Designing a minibinder against a Streptomyces SH3 domain-containing protein

The target is an SH3 domain-containing protein from Streptomyces, possibly a single domain of it.

Target sequence: MGAGDRSIVAVYTLQPAGTSFGAAYTDVNRLVRSLDVPGGVRPEGTWFGTWGTDVRVRAEANTSSATLTRLPAGVEVLVRCQKRGEKVAVPPYENDWWAELPLYGGYMTNIYVSSPENELPGVRLC

Starting binder sequence: GRVRVRRLPVFFRGSGGLLPANVIFASSLRDLIEELRRPSMRREIRSNLSPEYSLFMFVFDARTGRFLTGSPIRSMDNLDRIIRILEELDQ

All structures and outcomes here are computational predictions, assessed at the binding interface rather than measured.

1. Given phenylalanine in place of Val23 and alanine in place of Ser27, the variant is expected to bind about as well as the starting binder. The ring, on strand 2, keeps valine's contacts with target Val11 and Leu35 and adds Val9 and Leu31, but binder Phe12 loses target Val28, perhaps cancelling the gain. Loop position 27 only grazes the target either way. The start remains the working design.

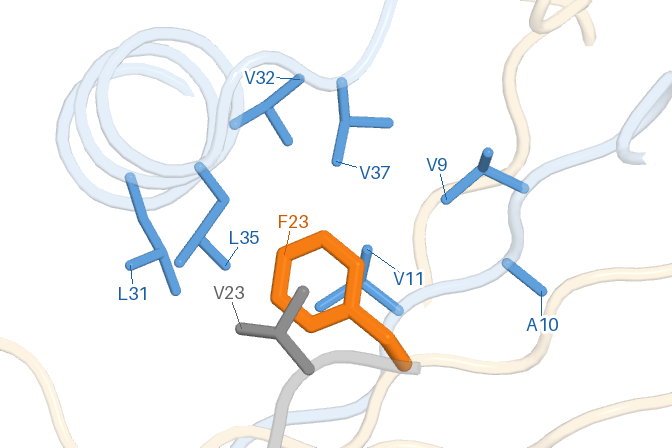
Phenylalanine (orange) in place of Val23 (gray), with target residues in blue, including Val9, Val11, Leu31 and Leu35. The close-ups each come from a single predicted structure, whose polar contacts are dashed; the text counts only contacts that most of the models share.

2. Threonine in place of Arg6, valine in place of Phe56 and serine in place of Phe58 together appear detrimental to predicted binding. The two phenylalanines, on strand 3, cover target helix residues Phe21, Ala24, Tyr25 and Val28. Their replacements keep the backbone hydrogen bonds, but valine reaches only Phe21 and Ala24, and serine packs against nothing. Since position 6 hardly meets the target, lost packing is the likely cause.

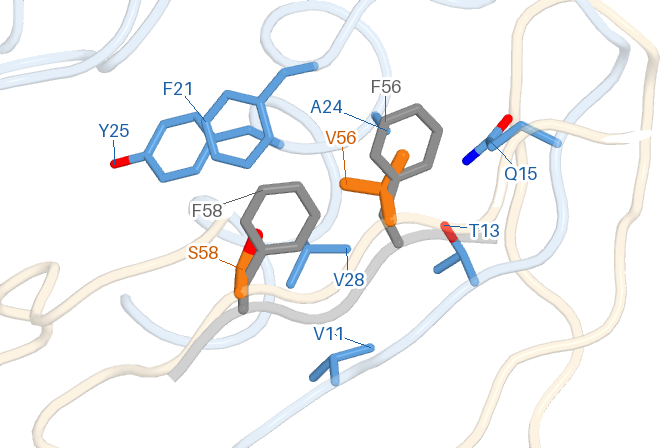
Valine and serine in place of Phe56 and Phe58, with target Phe21, Ala24, Tyr25 and Val28.

3. Relative to the working design, asparagine in place of Ser54 and glutamate in place of Arg81 make a better predicted binder. On strand 3, asparagine moves a hydrogen bond from the backbone of target Gly18 to that of Thr19 and lies against Ala17. On helix 3, where arginine has no lasting contact, glutamate meets target Pro72 and hydrogen-bonds to the Ala73 backbone. Either could be responsible, and both are carried forward.

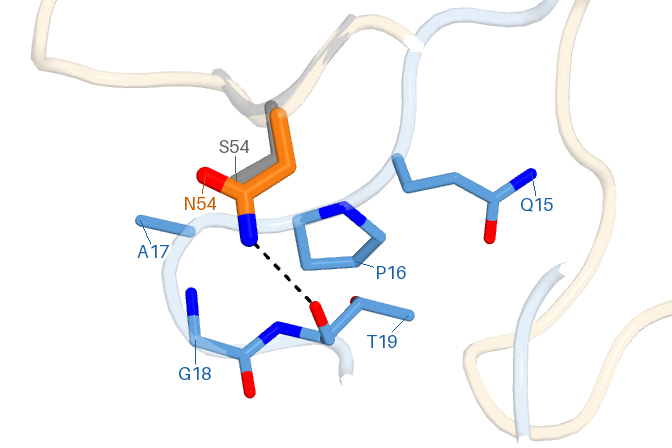
Asparagine in place of Ser54, old binder overlaid on the new pose, with target Ala17, Gly18 and Thr19.

4. With arginine in place of Phe12, leucine in place of Ala21 and isoleucine in place of Met76, the binder is predicted to grip more loosely. Arginine gives up strand 1's packing against target Asp27, Val28 and Leu31, a largely nonpolar patch that probably suits a charged side chain poorly. Leucine adds target Val11 and Leu31, but neighbouring binder Pro20 loses a backbone hydrogen bond, so the blame may be shared. Position 76 stays out of contact.

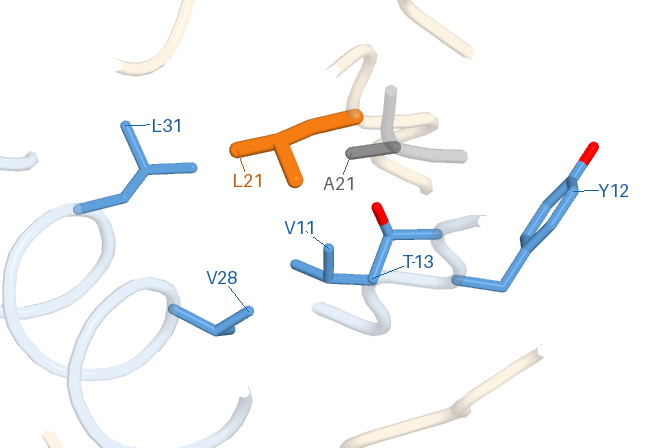
Leucine in place of Ala21, with target Val11, Thr13 and Leu31.

5. Given histidine in place of Glu81 and glutamate in place of Ile85, the variant is expected to fall short of the working design. Both helix 3 positions let go of target Pro72, and the hydrogen bond to target Ala73 disappears. Binder strand 4 also loses contacts with this loop, suggesting that the whole patch loosens.

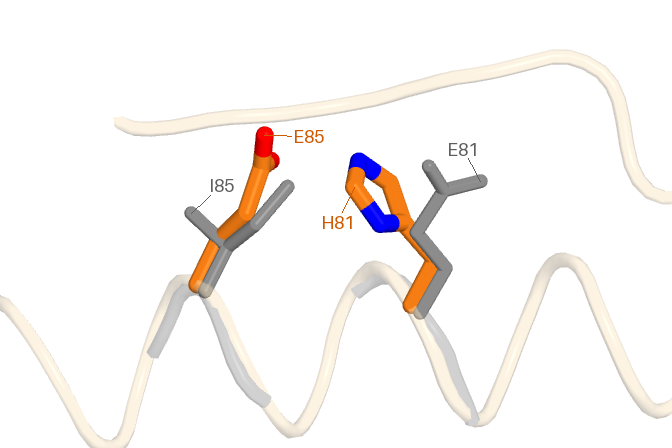
Histidine and glutamate in place of Glu81 and Ile85, old binder overlaid on the new pose.

6. Methionine in place of Phe25, arginine in place of Glu52 and tyrosine in place of Phe58 appear to harm modelled binding. Tyrosine keeps the ring's packing and adds a hydrogen bond to the backbone of target Phe21, though burying a hydroxyl can be costly. On strand 2, methionine trades target Val9 for Arg6, while loop position 52 remains peripheral. Several other contacts vanish, and no single mutation can be blamed.

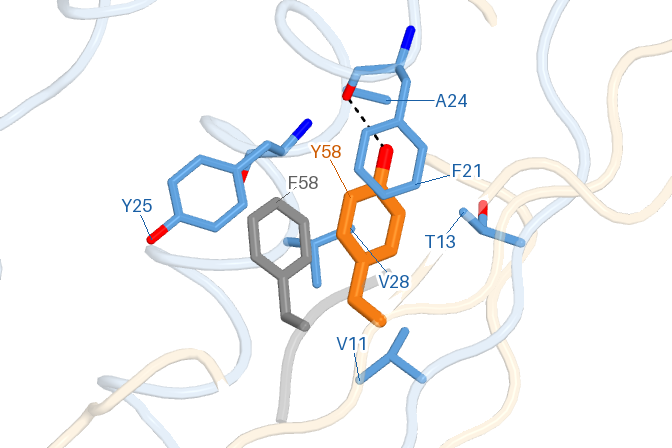
Tyrosine in place of Phe58, with target Phe21, Ala24, Tyr25 and Val28.

7. Leucine in place of Phe12 and glutamine in place of Ala62 make a binder computed to be equivalent to the working design. Leucine still covers target Asp27, Val28 and Leu31, suggesting that nonpolar bulk can serve without a ring. Glutamine, in a loop, adds target Arg6 and Val37, while binder Ser15 loses a backbone hydrogen bond to target Asp27. Neither mutation is kept.

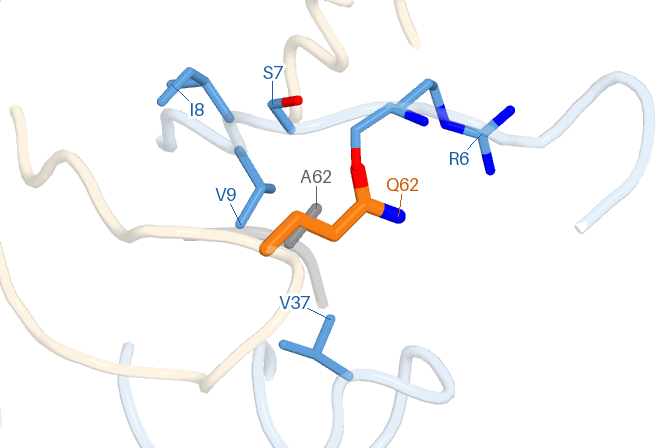
Glutamine in place of Ala62, with target Arg6, Ser7, Ile8 and Val37.

8. With glutamate in place of Ser28, alanine in place of Phe60 and aspartate in place of Gly70, the predicted grip is far looser. Alanine preserves strand 3's backbone bond to target Val9 but cannot reach Tyr25, Val28 and Val32, probably leaving a hydrophobic hollow unfilled. Aspartate, on strand 4, sets a charge against target Phe21, which may add to the damage. Loop position 28 stays marginal.

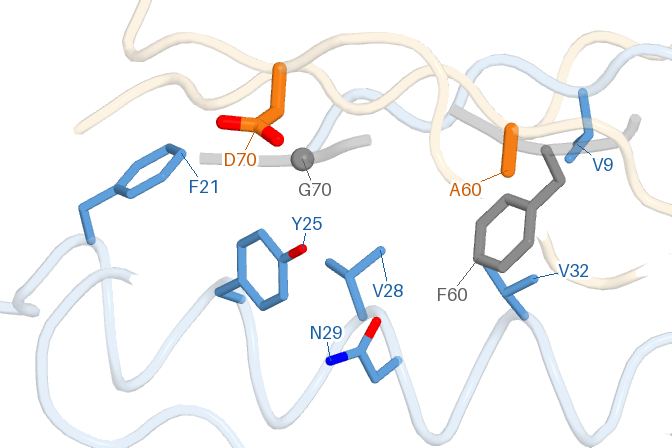
Alanine and aspartate in place of Phe60 and Gly70, with target Phe21, Tyr25, Val28 and Val32.

9. Given tyrosine in place of Pro20, glutamine in place of Asn22 and methionine in place of Phe67, the variant is expected to surpass the working design. Methionine retains target Tyr25, Leu103 and Tyr104, reaches Phe21 and gains a backbone hydrogen bond with Leu103, perhaps because its flexibility lets the binder loop settle closer. On strand 2, glutamine adds a hydrogen bond to target Tyr12, while tyrosine keeps proline's backbone bonds. All three are carried forward, their individual contributions unresolved.

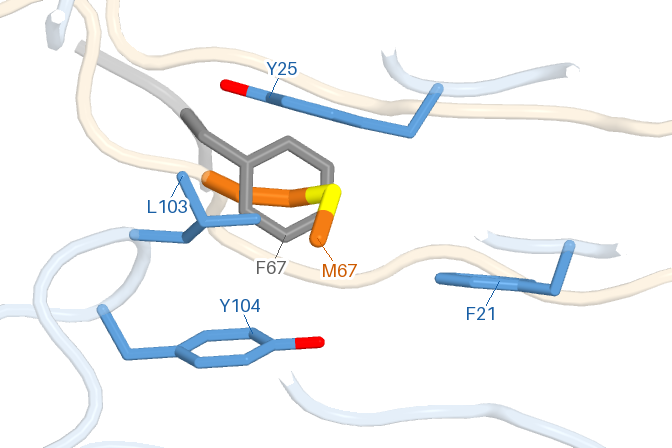
Methionine in place of Phe67, with target Phe21, Tyr25, Leu103 and Tyr104.

10. Phenylalanine in place of Met41 appears inconsequential for predicted binding. From helix 2, either side chain rests against target Tyr12, so the ring seems to offer little that methionine does not already supply. Methionine stays.

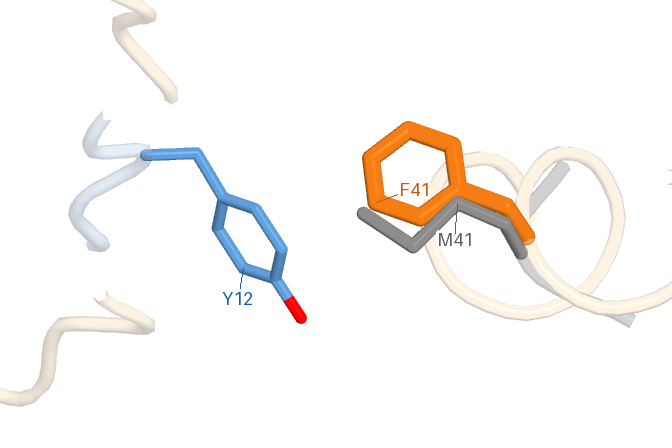
Phenylalanine in place of Met41, with target Tyr12.

11. Relative to the working design, arginine in place of Leu19 and serine in place of Gln22 make an equivalent predicted binder. On strand 2, arginine turns packing against target Asp27 into a salt bridge and hydrogen-bonds to target Gln15. The shorter serine loses the side-chain bond to target Tyr12, and binder Phe12 loses target Leu31. Gains and losses may balance, and neither mutation is kept.

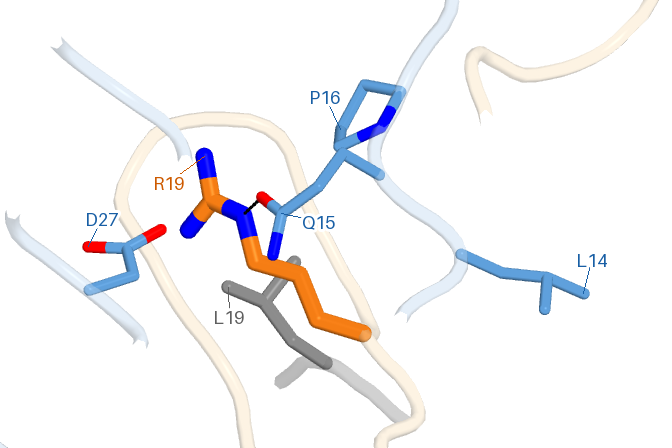
Arginine in place of Leu19, with target Gln15, Pro16 and Asp27.

12. With aspartate in place of Asn48, the binder is expected to grip about as tightly as before. This helix 2 position keeps target Leu14 and gains packing and a hydrogen bond with target Tyr12. A new hydrogen bond may only repay the cost of stripping water from a charge. Asparagine stays.

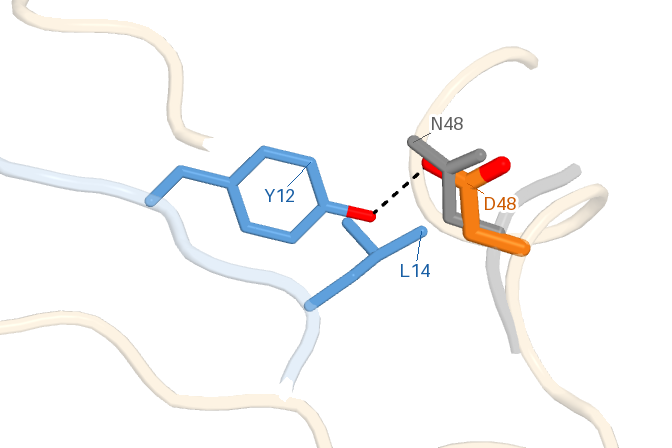
Aspartate in place of Asn48, with target Tyr12 and Leu14.

13. Given histidine in place of Glu88, the variant is expected to bind less well than the working design. Glutamate, on helix 3, lies against target Arg70 and forms a salt bridge with it, whereas the mostly neutral histidine holds no stable contact. Because this mutation comes alone, it is good evidence that the charge pair matters.

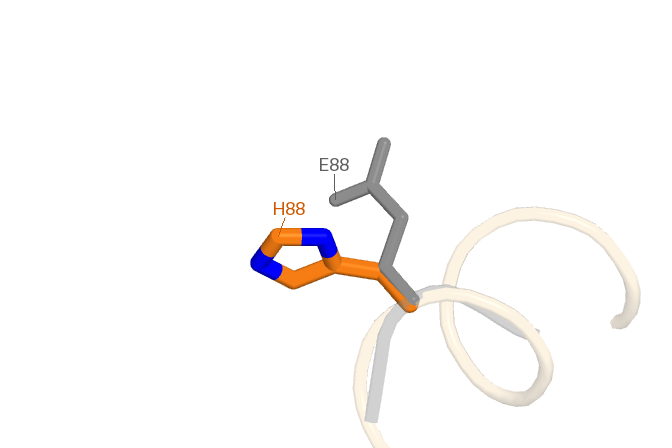
Histidine in place of Glu88, old binder overlaid on the new pose.

14. Valine in place of binder Thr69 appears beneficial to predicted binding. On strand 4, threonine only brushes the target, whereas valine packs against target Pro72. Exchanging a hydroxyl for a methyl preserves the branched shape and probably suits the nonpolar proline ring better. Binder Val59 also gains contact with target Ala10. The mutation joins the working design.

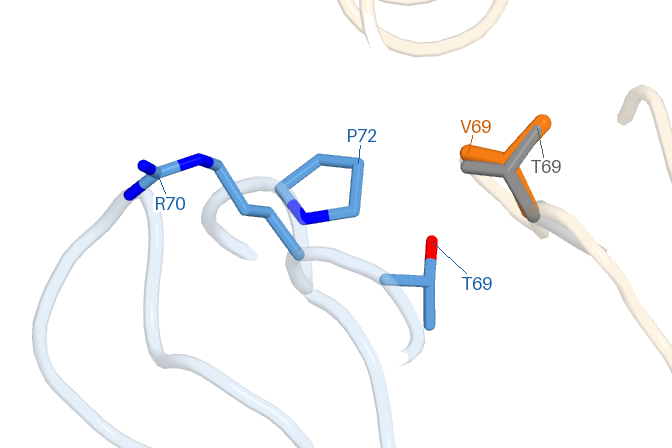
Valine in place of binder Thr69, with target Thr69, Arg70 and Pro72.

15. Relative to the working design, tyrosine in place of Ile85 makes a poorer predicted binder. Tyrosine keeps target Arg70 and Pro72 and even hydrogen-bonds to Asp54, but binder Val69 and Glu81 both lose target Pro72. The larger ring plausibly crowds its neighbours away, costing more than the new bond returns.

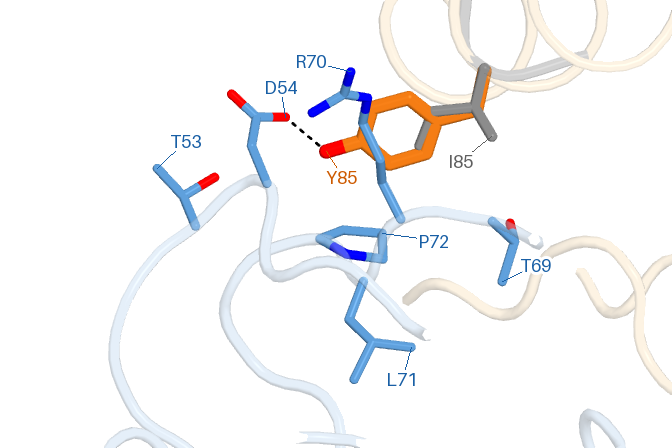
Tyrosine in place of Ile85, with target Asp54, Arg70 and Pro72.

16. With leucine in place of Ala21, glutamate in place of Met67 and threonine in place of Ile85, the modelled grip is much weaker. Glutamate keeps target Tyr25 but loses Leu103 and Tyr104, backbone bond included, and threonine releases target Arg70 and Pro72. Polar replacements probably undo both packing sites. Leucine again adds target Val11, but is never tested alone, so its effect remains uncertain.

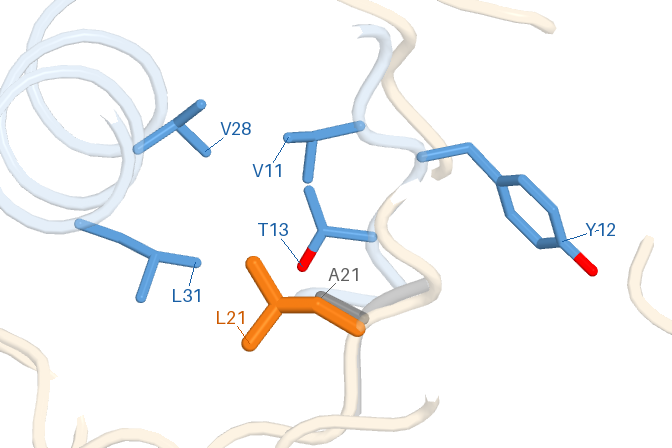
Leucine in place of Ala21, old binder overlaid on the new pose, with target Val11 and Thr13.

17. Given methionine in place of Ile45 and histidine in place of Asn54, the variant is expected to equal the working design. Methionine preserves helix 2's packing against target Tyr12. Histidine keeps target Gln15 and Ala17 and shifts its hydrogen bond from the Thr19 backbone to that of Gly18. These look like even exchanges, and neither is kept.

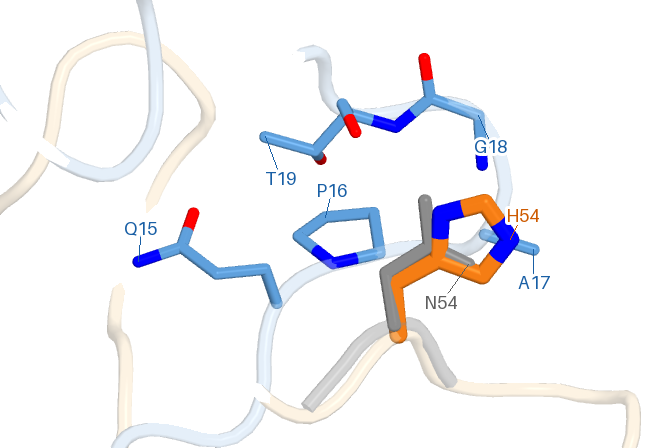
Histidine in place of Asn54, with target Gln15, Ala17, Gly18 and Thr19.

The best design combines the mutations of variants 3, 9 and 14, giving Tyr20, Gln22, Asn54, Met67, Val69 and Glu81. It is predicted to bind far better than the start, and its interface is modelled with confidence.

Final binder sequence: GRVRVRRLPVFFRGSGGLLYAQVIFASSLRDLIEELRRPSMRREIRSNLSPEYNLFMFVFDARTGRMLVGSPIRSMDNLDEIIRILEELDQ

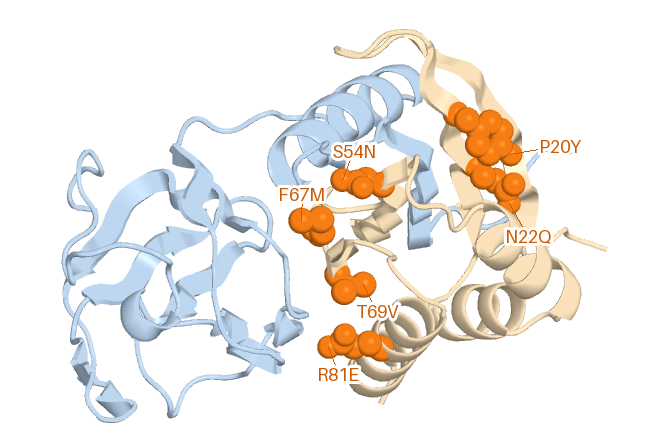
The final complex, with the target pale blue, the binder pale orange and side chains that differ from the start as orange spheres.

The predictions favor a binder whose strands 2 and 3 pair through their backbones with the target strand running from Ser7 to Gln15. That pairing seems to need nonpolar bulk against the target helix: phenylalanines at binder positions 56, 58 and 60, and phenylalanine or leucine at 12. Variants that shrink those rings or put arginine at 12 fare worse, although each carries other mutations too.

Around target Arg70 and Pro72, single mutations give the clearest advice: the predictions favor compact, branched hydrophobes at binder positions 69 (valine) and 85 (isoleucine), and glutamate at 88 for the salt bridge. Binder Glu81 beside this patch, Met67 against target Leu103 and Tyr104, and amides at binder positions 22 and 54 are favored as parts of combinations.

The predictions discourage polar or oversized residues at binder position 85 and, less certainly, negative charges at 67 or 70. They also give little reward for an added hydrogen bond or salt bridge when existing packing is lost along with it.